# Mutating a minibinder against an OmpR family response regulator

Our target was a DNA-binding response regulator of the OmpR family, from Burkholderiaceae: MQKSDLHVLHVDDDEVVCQVLGSFFASRGVRFTAVHSADHLESTIDNLRPSIVVLDLMLPRVDGLTALRRLREHDKTTPVIMLTALADETERIVGLEMGADDYIGKPFLPRELLARIHAVLRFGSGQSTRPMSAAPDRIRFGRFELTLSRQTLSKDGVSVKIGESELLILAHLASRPMQVISREALVRLLEARSGSSCTRSIYVAILRLRRIVEINPEQPRVIQTVRTRGYMFVPESESESTDAKAAE

Our starting point was a helical minibinder of 68 residues: GEEEKRRAFDILMKVLEEIAKNEPKQREDAEYMFRYLLKNPEDYTEEEFIEIQEQVIKEAEEEARRSQ

The site lay toward the target's C-terminal end. There, a helix displayed Tyr203, Val204 and Leu207 alongside three arginines, Arg208, Arg210 and Arg211. The loop leading into it carried Arg200 and Ser201, and the stretch beyond it supplied Pro217, Glu218, Thr225 and Arg227.

A script chose the mutations, making each step on the running best, which at first was the starting design. Every structure and every change in binding you will meet here was predicted, not measured.

## Step 1: E51N

We began with E51N, in the binder's third helix, and the variant was predicted to bind less strongly than the running best. Neither design could be placed on the target with confidence, so there were no contacts to explain the difference. We kept the starting design.

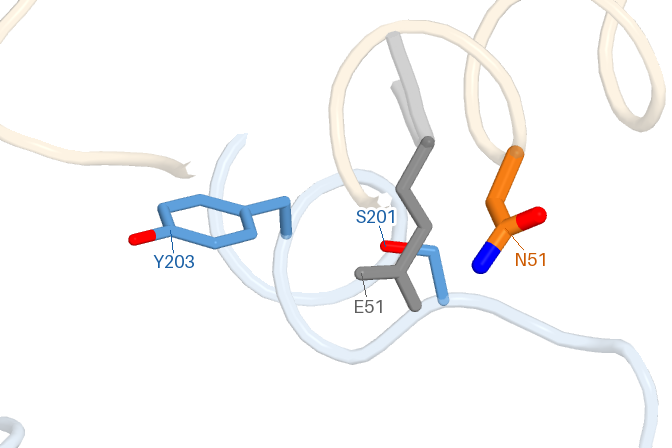
E51N is shown with the old side chain in gray, the new one in orange, and target residues Ser201 and Tyr203 in blue. These views use one predicted model apiece and draw its polar contacts as dashes; a bond that most other predictions lack is treated as absent in the text.

## Step 2: D10N and F34K

With D10N in the first helix and F34K in the second, one would expect far tighter binding than from the running best. The binder now had a credible pose, yet neither its Asn10 nor its Lys34 made steady contact with the target. Removing an acid and exchanging an aromatic ring for a lysine may have favored a particular fold or orientation, but the contacts did not say, and neither mutation could be credited alone. Both were carried forward.

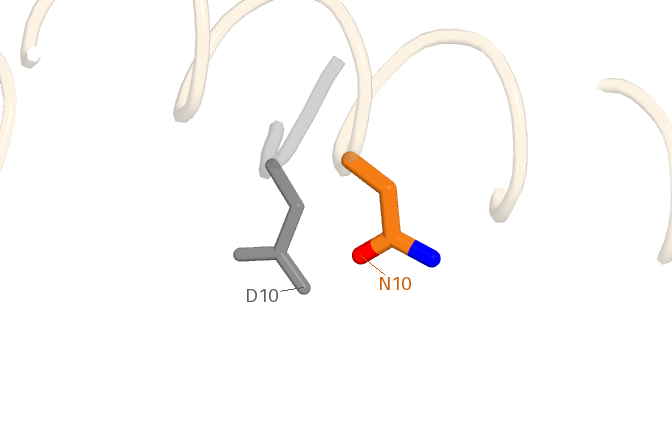
D10N is shown with the old binder laid onto the new pose and no target residue close enough to draw.

## Step 3: R35P and E51F

Bearing R35P in the second helix and E51F in the third, the binder was predicted to bind far less strongly. In the running best, its Arg35 formed a salt bridge with target Glu218, while its Glu51 hydrogen-bonded to target Ser201 and lay against Tyr203. The variant had no reliable pose. Proline tends to break helices, and phenylalanine cannot supply that hydrogen bond, so either could have been responsible. We kept neither.

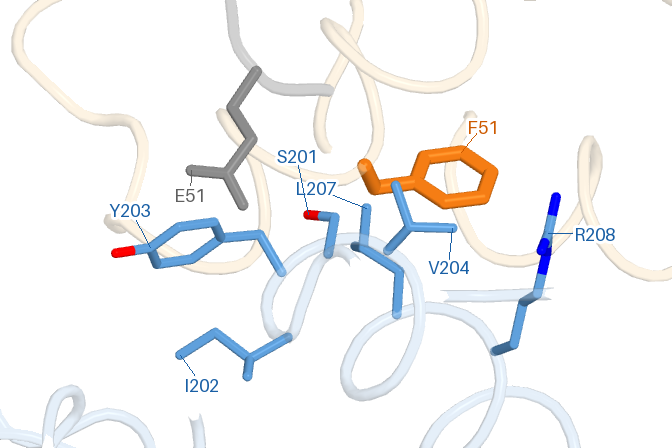
E51F is shown near target Ser201, Tyr203 and Val204, with the variant laid onto the earlier pose.

## Step 4: E51N

E51N was assessed again, now with Asn10 and Lys34 in the binder, and computed binding was far weaker than for the running best. The pose became uncertain. Asparagine can form hydrogen bonds, but it is shorter than glutamate and uncharged, so it may have lacked the reach to target Ser201 or the attraction to this arginine-rich surface. Glu51 stayed.

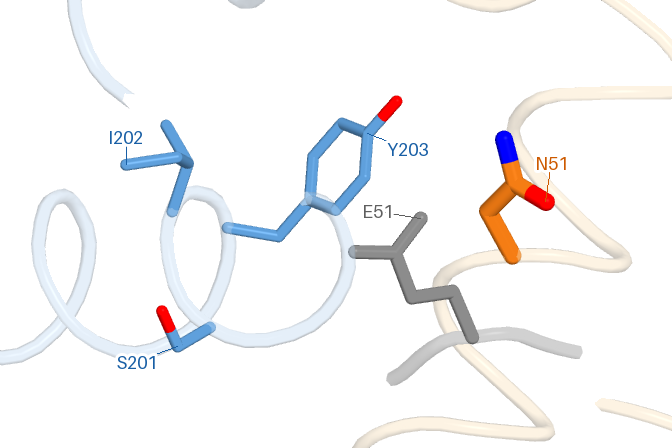
E51N is shown beside target Ser201, Ile202 and Tyr203.

## Step 5: M33I

Judged against the running best, M33I in the second helix conferred greatly diminished predicted binding. The binder's Met33 had rested against target Arg208, and with isoleucine no dependable pose emerged. Flexible methionine can lie along the hydrocarbon stem of an arginine, and the shorter, branched isoleucine perhaps could not make the same fit. We retained Met33.

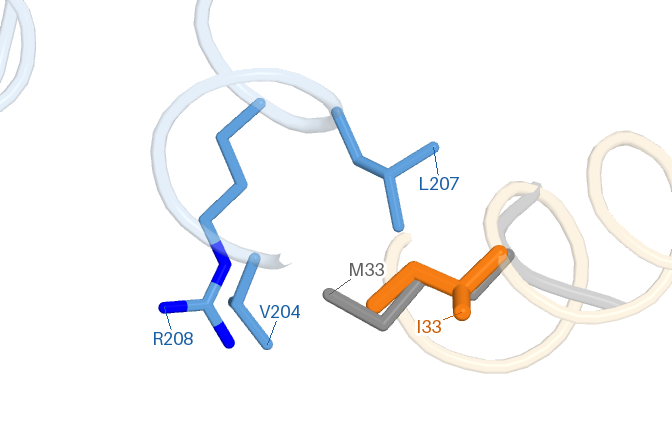
M33I is shown with target Val204, Leu207 and Arg208.

## Step 6: R35M

Given R35M, the variant was expected to fall far short of the running best in binding the target. Methionine preserved much of the length of the binder's Arg35, but not the positive charge that paired with target Glu218, and the binder could no longer be placed reliably. Because this mutation came alone, it suggested that the salt bridge mattered. Arg35 remained.

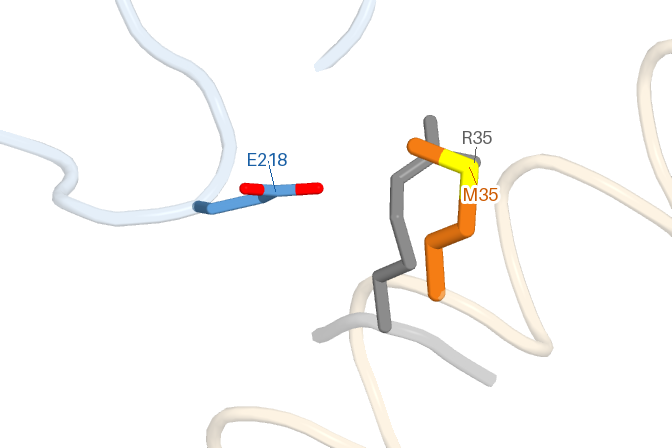
R35M is shown with target Glu218.

## Step 7: M13I

For M13I, in the first helix, one would expect much tighter binding than for the running best. Neither methionine nor isoleucine at this binder position touched the target consistently, so the contacts left the gain unexplained. Isoleucine may have steadied the binder's own helical packing. Notice that the same exchange had been costly at binder position 33: its effect depended on where it sat. M13I joined the running best.

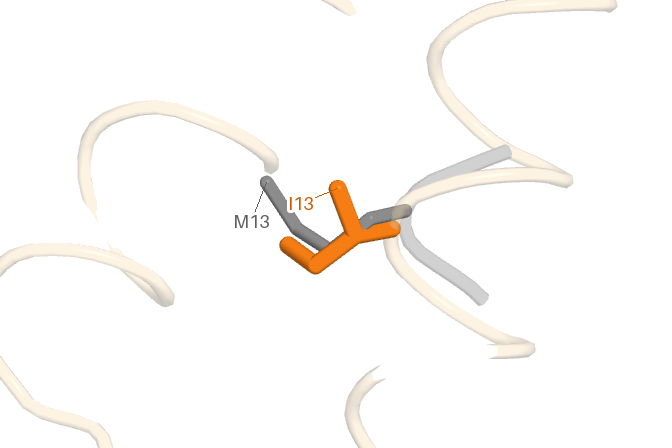
M13I is shown with no target residue near enough to draw.

## Step 8: E51N

Bearing E51N on top of Asn10, Ile13 and Lys34, the binder was modelled as binding much less strongly. Its Glu51 had still been hydrogen-bonded to target Ser201 and nestled against Tyr203, and the variant lost any well-defined pose. This mutation had now lowered predicted binding in three backgrounds, and we set it aside.

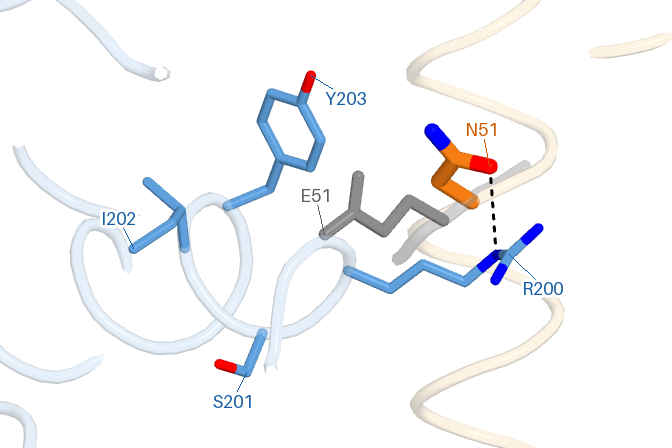
E51N is shown among target Arg200, Ser201, Ile202 and Tyr203.

## Step 9: E28R and Q55F

When E28R in the second helix and Q55F in the third were assessed together, predicted binding was far weaker than for the running best. The binder's Glu28 had formed a salt bridge with target Arg211, whereas Arg28 only grazed that residue and presumably repelled it. Binder Phe55 still lay against target Ser201 and Val204, as Gln55 had, and also reached Thr199.

Elsewhere, binder Asp43 gained a salt bridge to target Arg227, but binder Met33, Tyr36 and Glu51 lost their packing against target Leu207, Pro217 and Ser201, respectively. The losses apparently outweighed the gains, and both mutations were dropped.

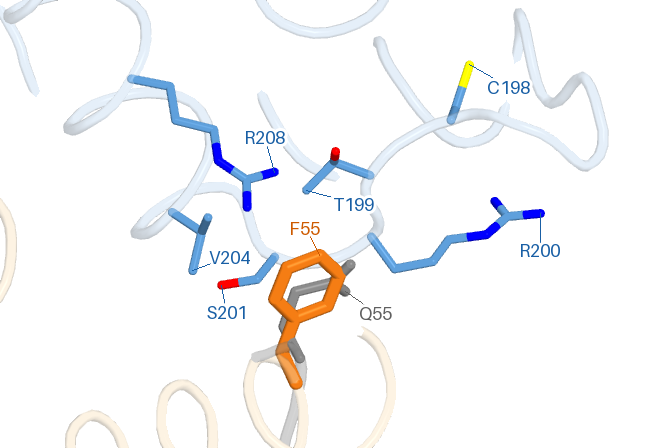
Q55F is shown with target residues including Thr199, Ser201 and Val204.

## Step 10: Y32F and E51K

Judged against the running best, Y32F in the second helix with E51K in the third conferred sharply reduced computed binding. The binder's Tyr32 had hydrogen-bonded to the backbone of target Leu207 while fitting against Leu207, Arg211 and Pro217. Phenylalanine kept the ring without its hydroxyl, and Lys51 reversed a charge facing a basic surface. Either change might explain why no trustworthy pose remained, and neither was kept.

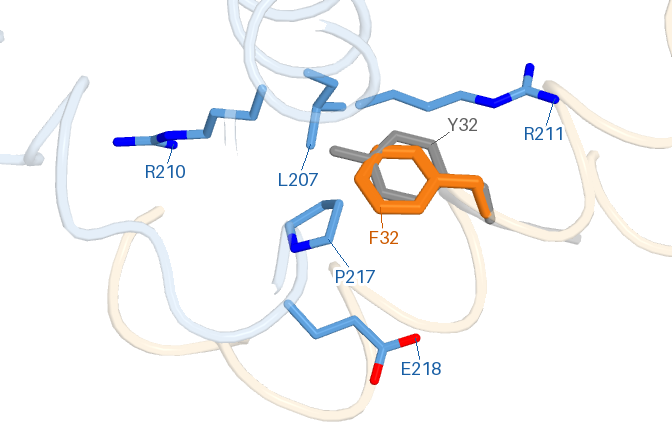
Y32F is shown with target Leu207, Arg210, Arg211, Pro217 and Glu218.

## Step 11: Q55M

Given Q55M, the variant was expected to trail the running best in binding by a wide margin. The binder's Gln55 had sat against target Ser201 and Val204, and methionine left the placement uncertain. The two side chains are similar in size, so this partly polar patch probably preferred an amide. That reading also fitted Q55F, although it had not been tried alone. We kept Gln55.

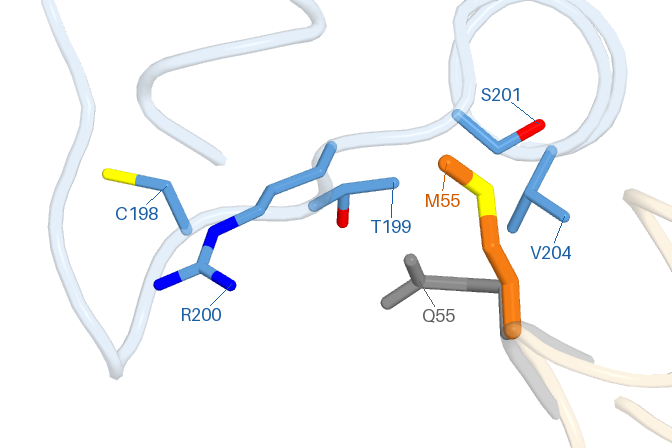
Q55M is shown near target Thr199, Arg200, Ser201 and Val204, with the variant laid onto the earlier pose.

## Step 12: R35F and D43E

With R35F, plus D43E in the loop after the second helix, one would expect far weaker binding than from the running best. Binder Glu43 kept aspartate's contact with target Thr225, adding a hydrogen bond to it and a salt bridge to Arg210. Binder Tyr44 also came to rest on target Tyr203.

However, binder Phe35 touched target Glu218 without the former salt bridge, binder Tyr32 lost its hydrogen bond to the target backbone, and binder Lys39 no longer leaned on target Gln219. The outcome echoed R35M, though the two mutations could not be separated here. Both were discarded.

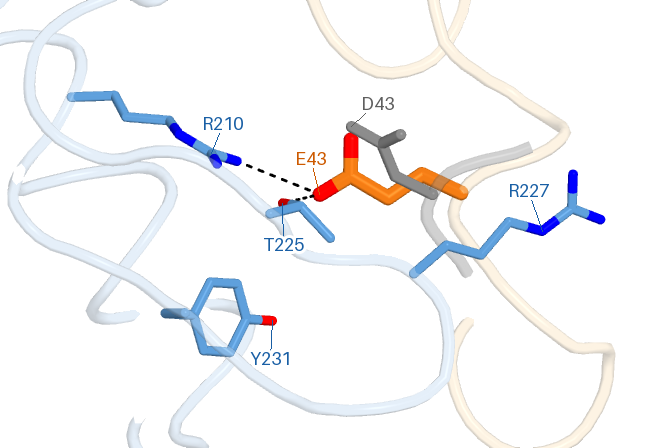
D43E is shown with target Arg210, Thr225, Arg227 and Tyr231.

## Step 13: Y32L and Y36K

Bearing Y32L and Y36K, one turn apart on the second helix, the binder was predicted to bind far less strongly. Its Tyr36 had spread across target Leu207, Arg210, Pro217, Glu218 and Pro220, and hydrogen-bonded to Arg210. With that ring and its neighbor Tyr32 both gone, no convincing pose was found. The pair probably removed too much packing surface, and lysine may also have been unwelcome beside target Arg210. Both tyrosines stayed.

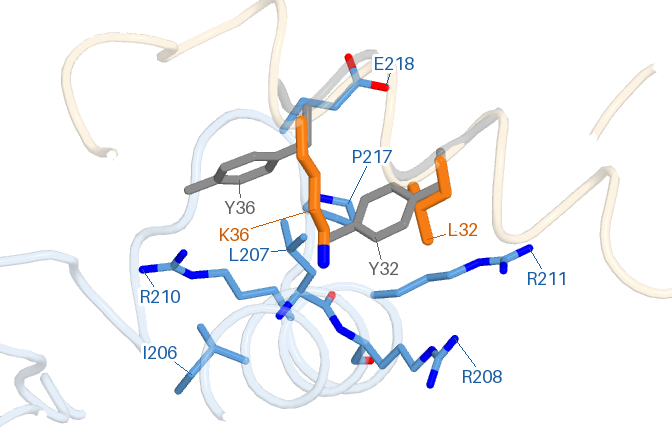
Y36K and Y32L are shown near target Leu207, Arg210, Arg211 and Pro217, with the variant laid onto the earlier pose.

## Step 14: Y32L and E62Q

Y32L was then assessed with E62Q, in the third helix, and modelled binding was much weaker than for the running best. Binder Leu32 retained only the packing against target Leu207. The pose shifted, and binder Met33, Tyr36 and Glu48 stopped packing against target Arg208, Pro217 and Tyr203, respectively. Binder position 62 made no lasting target contact before or after, which made the missing tyrosine the likelier cause without proving it. The running best was unchanged.

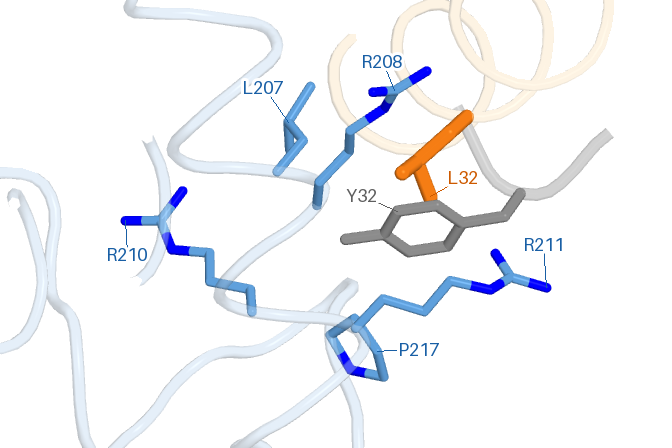
Y32L is shown with target Leu207, Arg208, Arg210, Arg211 and Pro217.

## Step 15: K58M

Judged against the running best, K58M in the third helix conferred improved predicted binding. The binder's Lys58 had held a positive charge close to target Arg200. Neutral Met58 merely brushed that arginine, while binder Gln55 gained hydrogen bonds to the backbone of target Arg200 and Ser201. Relieving the repulsion plausibly let the glutamine settle against the loop. K58M was carried forward.

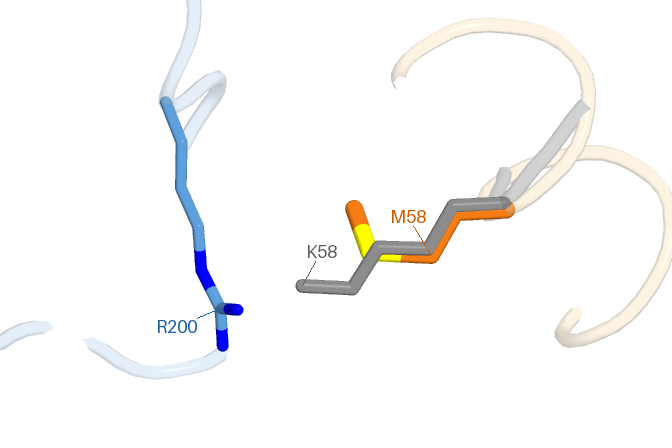
K58M is shown with target Arg200.

## The design carrying D10N, M13I, F34K and K58M

That gave us the best design overall, confidently placed and predicted to bind far better than the start: GEEEKRRAFNILIKVLEEIAKNEPKQREDAEYMKRYLLKNPEDYTEEEFIEIQEQVIMEAEEEARRSQ

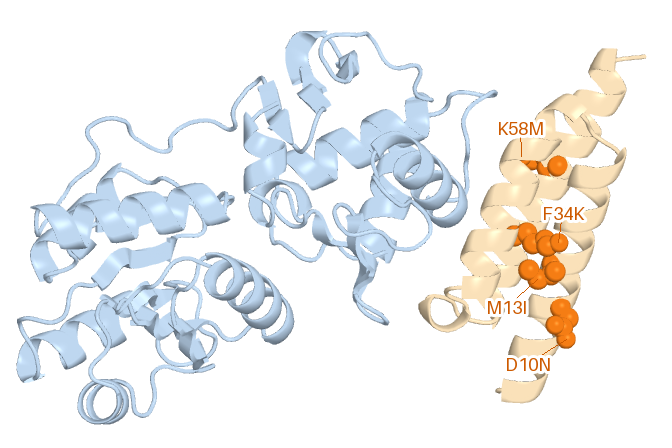
The whole complex is shown with the target in pale blue, the binder in pale orange, and the side chains changed by D10N, M13I, F34K and K58M as orange spheres.

## What this target wants from a binder

So what should you take away? The predictions favored an interface carried by the binder's second and third helices. On the second, they favored tyrosines at 32 and 36, combining ring packing around target Leu207 and Pro217 with hydrogen bonds, a flexible methionine at 33, and arginine at 35 opposite target Glu218. On the third, they favored glutamate at 51 and glutamine at 55 near target Ser201, and a neutral residue at 58. Binder Ile52, never mutated, covered target Tyr203 and Val204.

Around that center, binder acids met target arginines in the model: Glu28 with Arg211, Asp29 with Arg208 and Arg211, Glu42 with Arg227, Glu48 with Arg183, and Glu59 with Arg208. None of these pairings was tested alone. Positions without steady target contact counted too, with Ile13 favored, and Asn10 and Lys34 favored as a pair.

The predictions argued against placing positive charge beside the target's arginines, trimming the binder's two central tyrosines, putting branched isoleucine at 33, shortening and neutralizing Glu51, or trading the polar side chains at 35, 51 and 55 for hydrophobic ones.